Design review of an antibody Fv against a poplar cullin-like protein

The target is cullin-like protein 2 isoform X1 from Populus euphratica, possibly just one domain of it.

Target sequence: MIVMINREREGEQIDQALVKSILAINAENGVGSLKQHKQNLEEAILKDTAAFYSEKASYWMQKKSYNEYMLVVSQCLTHEKDTVSTYLQAKNQKKLLEQVVEQELLNAHANELERKKQVDEFPLADHKQVS

Starting design: VH: QVQLQQPGAELVMPGASVKLSCKASGYTSPLIYNHWVKQRPGEGLEWIGEILPLIDDINDNQKFKGKATLTVDKSSSTAYMQLSSLTSEDSAVYYCARSPLLSSFGGTLLYWGQGTSVTVSS VL: DIQMTQSPSSLSASLGGKVTITCKASQDSRKYYAWYQHKPGKGPRLLIHYLNTLAPGIPSRFSGSGSGRDYSFSISNLEPVDIATYYCLQDYPDPTFGAGTKLELK

Predicted structure:
Amino acid sequence: MIVMINREREGEQIDQALVKSILAINAENGVGSLKQHKQNLEEAILKDTAAFYSEKASYWMQKKSYNEYMLVVSQCLTHEKDTVSTYLQAKNQKKLLEQVVEQELLNAHANELERKKQVDEFPLADHKQVS
Amino acid sequence: QVQLQQPGAELVMPGASVKLSCKASGYTSPLIYNHWVKQRPGEGLEWIGEILPLIDDINDNQKFKGKATLTVDKSSSTAYMQLSSLTSEDSAVYYCARSPLLSSFGGTLLYWGQGTSVTVSS
Amino acid sequence: DIQMTQSPSSLSASLGGKVTITCKASQDSRKYYAWYQHKPGKGPRLLIHYLNTLAPGIPSRFSGSGSGRDYSFSISNLEPVDIATYYCLQDYPDPTFGAGTKLELK
């Protein structure tokens, strides 16, 4: 299930109905340990989301300009809101999903992003020519 | 569904310039990188650079600065690479390639043209 | 500048056999490695990305592995269609290809 969600984040088409059914499997039966298993699955998705975007941030920070990176962040947030968020049942888990993505892509890199913004907005002519 | 069309061959004189084209058909998007790759006869592949049309952002391999100039005509969905001051070392097959903005790790060159063979004759 | 040292430069193998091609990176590019197949008159084709993930539509007889700076690519159950040149790639931060391995069937 988590592997499917991550492949979808990378642009692969997946069986979304299967993902939703796995996460919904105990809603009709939901008492005791089954309810705890569903909460554990949603918490595992959030933990994996943090790991996924932490790795992506490391990769993209080295490859992309400020404007490219901010475009990527916008696309990732849209994808999580419109797609992965729909796999989660609890409203607080949907909110945490968005916060995790923002933390890993933006807040964790605030100082480096400010430095990249300065380079893009006010480039020196000689640094474009590789000094 | 992305198909990249390149001319088959170009014959050019030393010291001249040539402008290579790469036309995408089917889906076109400003959220897709356009790359160029060089292969000299009997040699391997060498990445030249990339351009992201939405923001006209270019990332060049340092080796090709001053040699290759990357542009895109968004209205025709055509990427261009101009090679200047041609020498025999520029005789090669030149491929265009594309990758999505959110491409998978370590697989940025996803869609490829069949290449243009450039021959610099004396 | 990151360099990719690919070995061997050429190899011959029997139909139905297995081959392994290696690349060594001059720096650790983590898991940001790919393998490409290139046939004359065609553009390269992505086989493996992110060290060991099969590209869409690529059969499981292709595989990748590695750690640190040492990477391997294997083809099992070799078929006549596998006659090609194979390239490793790292792209952290910018793409660098290996020199290639020309595969021939005996």

The starting Fv sits on a mostly helical face. Heavy-chain L31, L54, L101 and L102 cover the target's W60, L71 and V72, while heavy-chain Y33 hydrogen-bonds to its K64 and E68. Light-chain Y32 and CDR-L3 meet the target between E55 and K63. Numbering runs sequentially along each chain, without an antibody scheme.

Every structure and binding outcome here is computed, and none is measured. Each round is compared with the incumbent, the best design so far.

Round 1. Heavy-chain L102F replaces a CDR-H3 leucine resting on the target's W60 and V72. The prediction is a worse binder, and the swap is dropped. No reliable pose emerges, so poor accommodation of the larger ring in this version of the loop is only a guess.

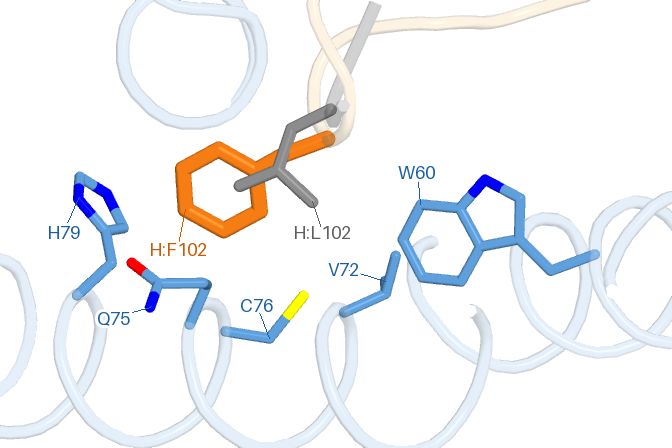
Heavy-chain L102F near the target's W60, V72 and Q75, with the old side chain gray, the new one orange and target residues blue. Dashes in these pictures mark polar contacts in a single prediction; the discussion ignores those that don't recur across predictions.

Round 2. Light-chain D91L replaces a CDR-L3 aspartate that hydrogen-bonds to the target's Y59 and, through a backbone contact, K63. Incorporating it is predicted to reduce affinity sharply, so D91 stays. The variant cannot be placed with confidence. Leucine's side chain forms no hydrogen bonds and probably suits this polar spot badly.

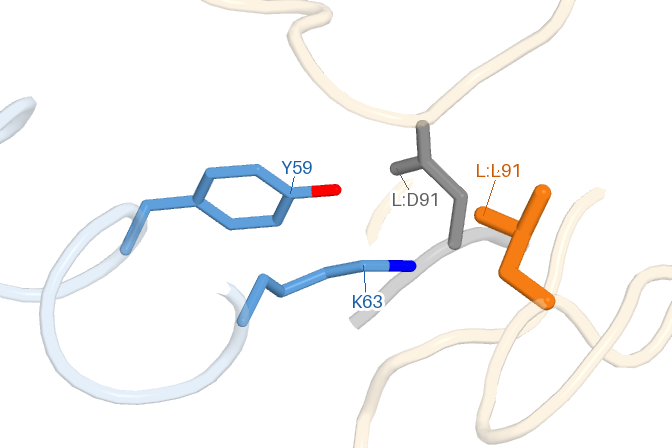
Light-chain D91L beside the target's Y59 and K63.

Round 3. Heavy-chain G107D comes with light-chain T53R/P93G. Of the old residues, only P93 steadily touches the target, at Q62 and K63. The variant shows better predicted binding and becomes the incumbent. D107 forms a salt bridge with target K64 and lies against K63, R53 pairs with target E10 and E12, and G93 keeps the backbone bond to K63. Heavy-chain F105 loses its packing on target E55, K56 and Y59. Complementary charge plausibly helps, but this round cannot credit any one swap.

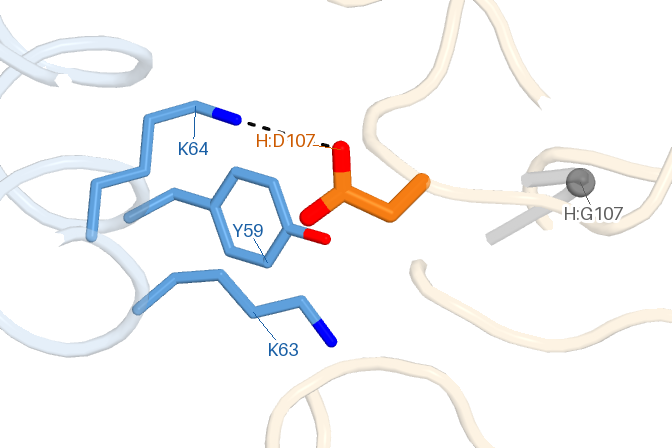
Heavy-chain G107D near the target's Y59, K63 and K64, with the old binder laid onto the new pose.

Round 4. Heavy-chain S104P replaces a CDR-H3 serine that lies against target E10 and hydrogen-bonds to its backbone. The change is predicted to be about neutral and is not kept. Proline touches target E10 and G11 without that bond, which suggests the bond is dispensable.

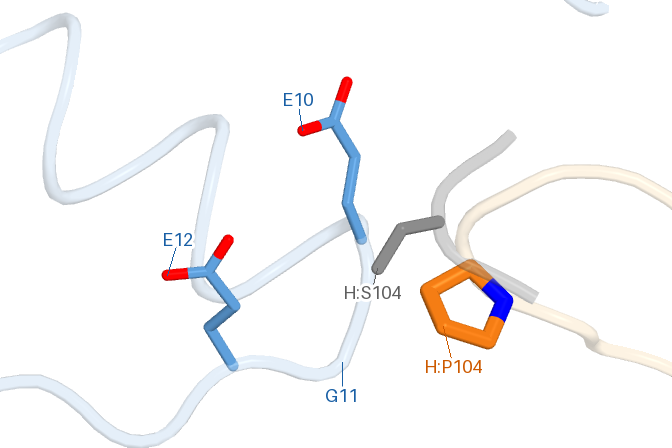
Heavy-chain S104P beside the target's E10, G11 and E12.

Round 5. Heavy-chain E50L/S104K comes with light-chain Y92R. E50 sits near the like-charged target E68, S104 contacts target E10, and Y92 lies against target Y59 and Q62. Incorporating all three is expected to reduce affinity greatly, and the incumbent stands. There is no dependable pose to explain why. Adding positive charge near a lysine-rich surface could be costly, but the swaps cannot be separated.

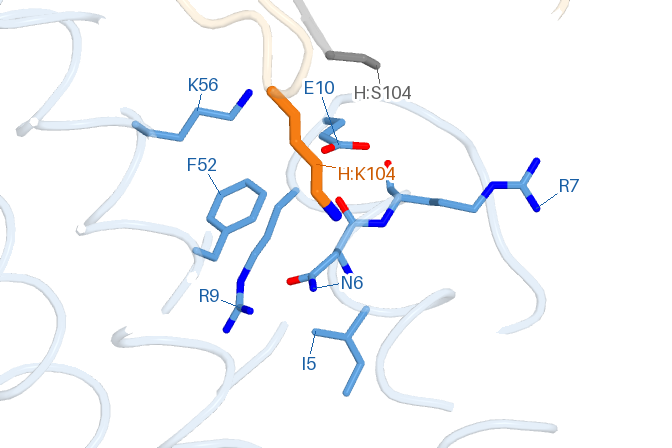
Heavy-chain S104K near the target's R7, R9, E10 and K56, with the variant laid onto the earlier design's pose.

Round 6. Heavy-chain D57H replaces a CDR-H2 aspartate that hydrogen-bonds to target S65 and sits against target E68. The variant shows better modelled binding and takes over as incumbent. Histidine gives up S65 and hydrogen-bonds to E68. Relieving the repulsion between two carboxylates is the likely benefit.

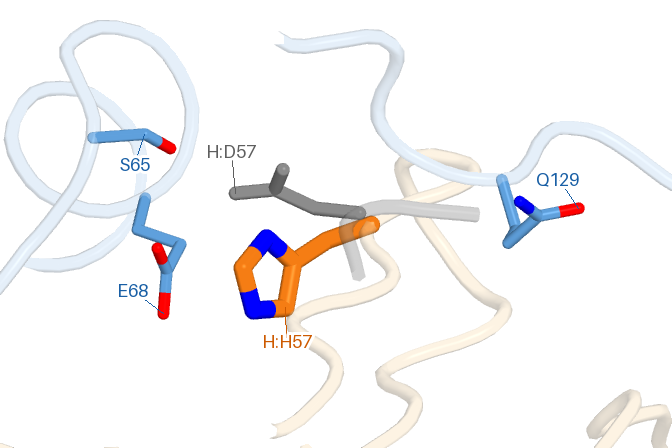
Heavy-chain D57H beside the target's S65 and E68.

Round 7. Heavy-chain I58T/S104F/T108V changes three peripheral residues: I58 grazes target S131, S104 now grazes target K56, and T108 has no stable contact. The prediction is little change, and the set is left behind. F104 spreads over target R9, E10, F52, K56 and W60, while T58 and V108 have no steady partner. Heavy-chain L102 loses target W60, so the new packing may merely replace the old.

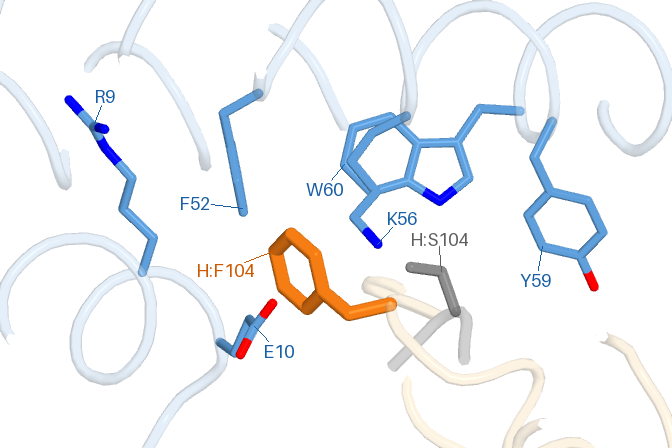
Heavy-chain S104F among the target's R9, E10, F52, K56 and W60.

Round 8. Heavy-chain N59F/L102I/S104H alters N59, which has no steady contact, L102 on target W60, V72 and Q75, and S104 at the edge of target K56. Incorporating them is not expected to alter affinity much, so the incumbent holds. F59 stays clear and I102 keeps leucine's partners. H104 bonds to the target's R9 backbone and packs on E10, F52, K56 and W60. Light-chain R53 loses its salt bridge to target E10, perhaps offsetting those additions.

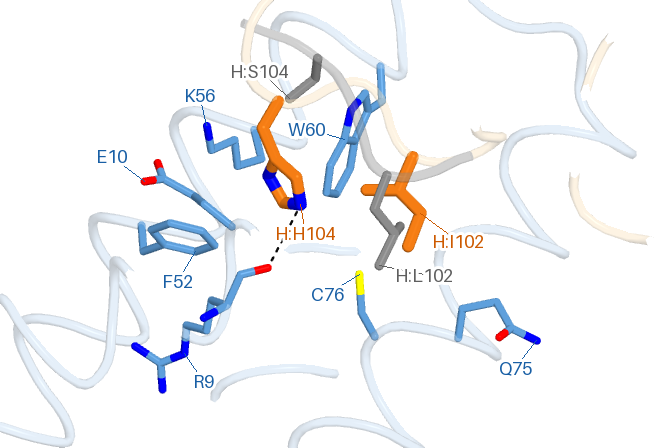
Heavy-chain L102I/S104H near the target's R9, E10, F52, K56, W60 and Q75.

Round 9. Heavy-chain L101P replaces a CDR-H3 leucine that covers target L71 and V72 and makes a backbone hydrogen bond with K64. The variant shows essentially unchanged predicted binding and is not adopted. Proline makes no lasting contact, and heavy-chain L102 loses target W60. The contacts do not explain why this costs so little.

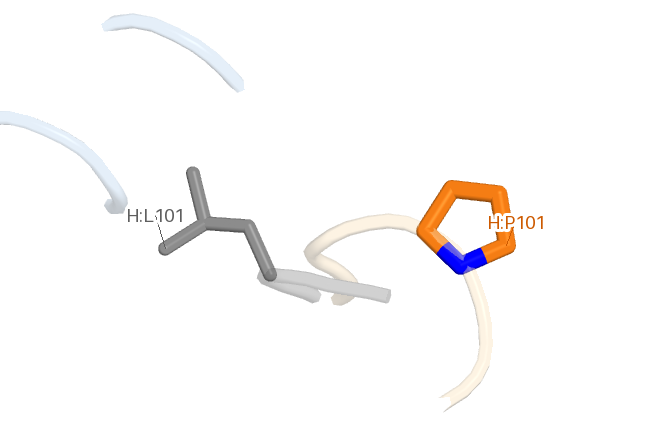
Heavy-chain L101P, with the old binder laid onto the new pose and no target residue close enough to draw.

Round 10. Heavy-chain L102F returns on the current incumbent, where leucine touches target W60, V72 and Q75. This time it is predicted to be roughly neutral, and leucine stays. The ring trades W60 and V72 for target R9 and C76 while keeping Q75. Set beside round 1, this suggests that tolerance for the ring depends on the surrounding design.

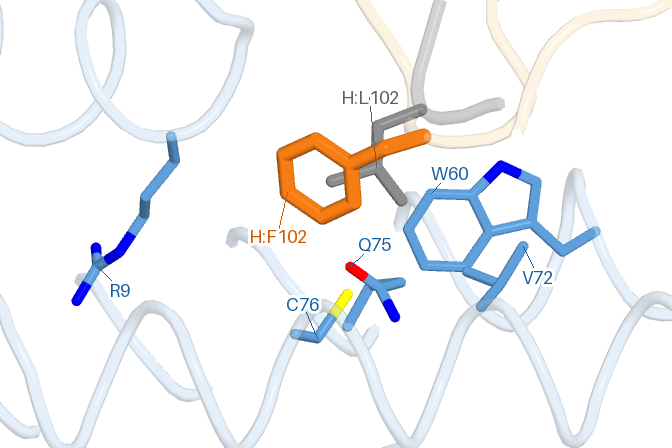
Heavy-chain L102F among the target's R9, W60, V72, Q75 and C76.

Round 11. Heavy-chain F105L replaces a CDR-H3 ring now lying against target E10 and K56. Incorporating it is predicted to boost affinity, making this the new incumbent. Leucine touches only E10, but heavy-chain S103 gains a backbone hydrogen bond with target W60, and S104 gains one with target K56, along with packing. Light-chain Y92 loses target Y59. The smaller side chain probably lets the loop settle closer to the helix.

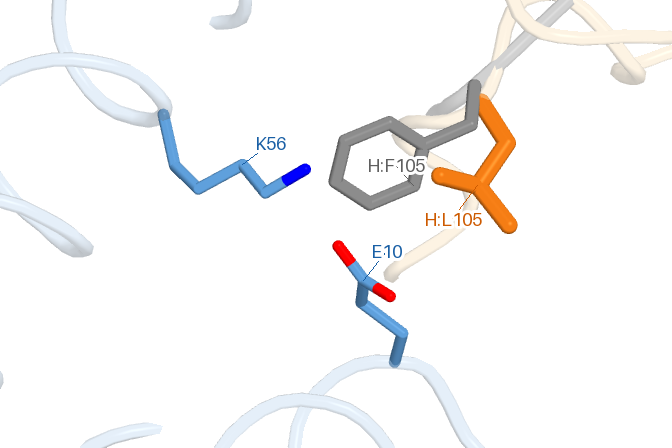
Heavy-chain F105L beside the target's E10 and K56.

Round 12. Heavy-chain H57T replaces the histidine that hydrogen-bonds to and rests on target E68. The variant shows about the same computed binding, and histidine is retained. Threonine keeps the packing without the bond, suggesting that round 6 owes more to removing the negative charge than to the new hydrogen bond.

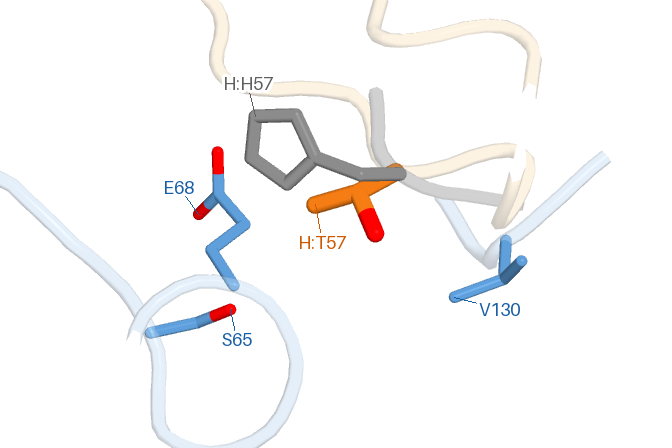
Heavy-chain H57T beside the target's S65 and E68.

Round 13. Heavy-chain I55V/L101N comes with light-chain Y32A. I55 lies on target N67, E68 and L71, L101 contacts target K64, L71 and V72, and Y32 bonds to target E55 and packs on Y59. The prediction is a far worse binder, and the set is discarded. The pose shifts. V55 keeps its partners, but N101 only brushes target E10 and A32 only brushes Y59. Since position 101 tolerates losing its contacts in round 9, Y32A is a suspect, though it is never tested alone.

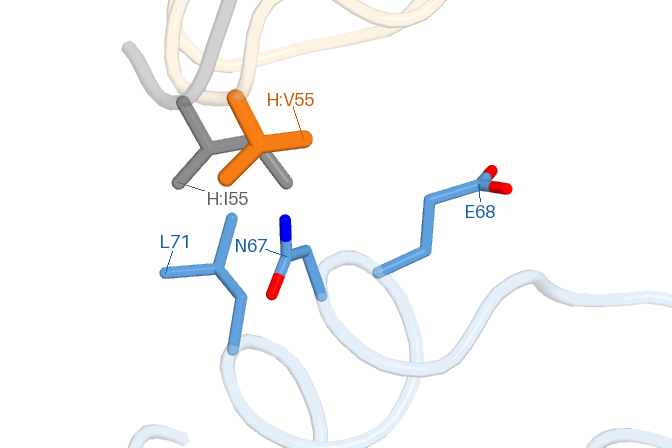
Heavy-chain I55V beside the target's N67, E68 and L71.

Round 14. Light-chain R53F replaces the CDR-L2 arginine that forms a salt bridge with target E10 while lying against the like-charged R7. Incorporating it is predicted to reduce affinity, so arginine stays. The ring scarcely reaches E10, and heavy-chain L101, S103 and S104 lose hydrogen bonds to target K64, W60 and K56. The charge pair probably outweighs the repulsion and may help seat CDR-H3.

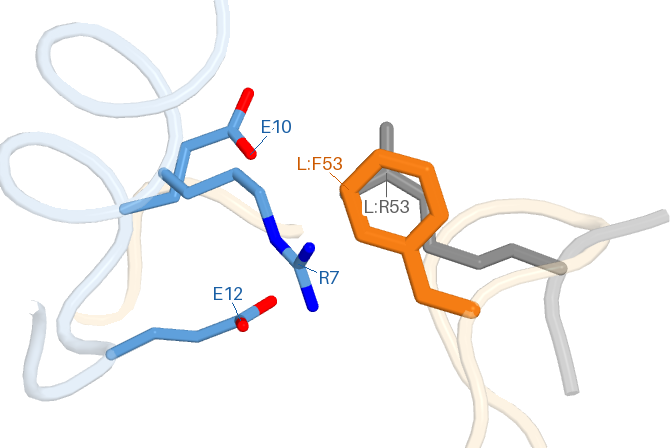
Light-chain R53F near the target's R7, E10 and E12.

Round 15. Light-chain R30K replaces a CDR-L1 arginine that pairs with target E55 and hydrogen-bonds to S58. The variant shows little change in predicted binding and is not carried forward. Lysine holds neither contact, so these interactions appear to contribute little.

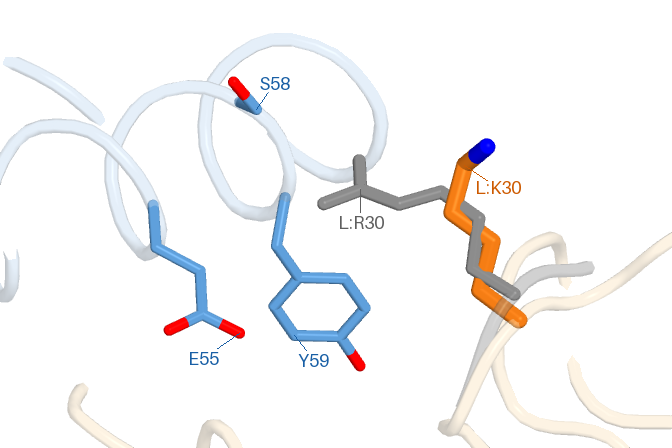
Light-chain R30K near the target's E55, S58 and Y59.

Round 16. Heavy-chain L101I revisits the leucine on target L71 and V72, with its backbone bond to K64. The swap is predicted to be about neutral, and the incumbent stands. Isoleucine preserves all three contacts, as is reasonable for a hydrophobic side chain of equal size.

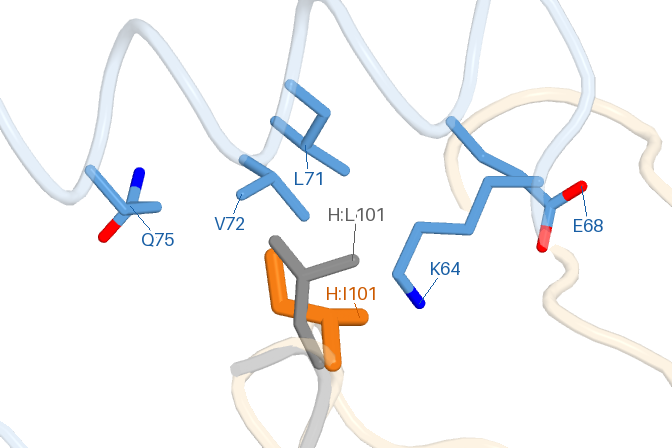
Heavy-chain L101I near the target's K64, L71 and V72.

The best design is the one from round 11, carrying heavy-chain D57H/F105L/G107D and light-chain T53R/P93G. It is predicted to bind far better than the start, with a confidently modelled interface.

Final design: VH: QVQLQQPGAELVMPGASVKLSCKASGYTSPLIYNHWVKQRPGEGLEWIGEILPLIDHINDNQKFKGKATLTVDKSSSTAYMQLSSLTSEDSAVYYCARSPLLSSLGDTLLYWGQGTSVTVSS VL: DIQMTQSPSSLSASLGGKVTITCKASQDSRKYYAWYQHKPGKGPRLLIHYLNRLAPGIPSRFSGSGSGRDYSFSISNLEPVDIATYYCLQDYGDPTFGAGTKLELK

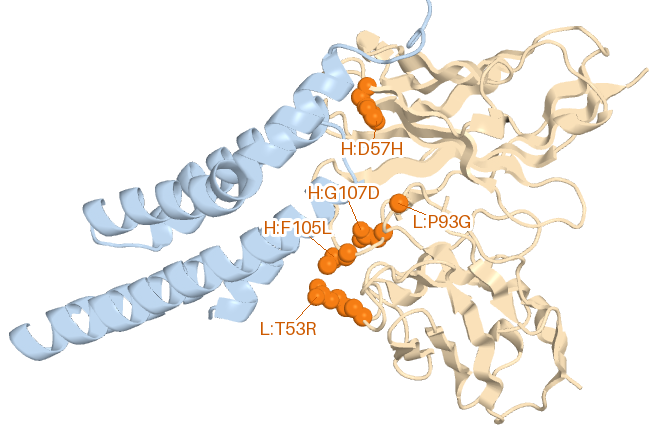
The final complex, with the target pale blue, the binder pale orange and side chains that differ from the start as orange spheres.

The predictions favor aliphatic cover over the target's W60, L71 and V72, supplied by heavy-chain L31, L54, I55, L101 and L102, although position 101 is forgiving. They also favor polar partners around that patch: light-chain D91 for target Y59 and K63, a positive light-chain residue 53 for target E10, and an uncharged heavy-chain residue 57 beside target E68. Light-chain Y32 on target E55 and Y59 looks worth keeping. Heavy-chain Y33 holds target K64 and E68 but is untested. The individual value of heavy-chain D107 and light-chain G93 is unresolved, and D107 makes no steady contact in the final model.

At the CDR-H3 tip, the predictions favor leucine over phenylalanine at heavy-chain 105, and show no gain from designs with rings at 102 or 104. They argue against hydrophobic replacements for light-chain D91 and R53, and against an acid at heavy-chain 57, facing the target's E68.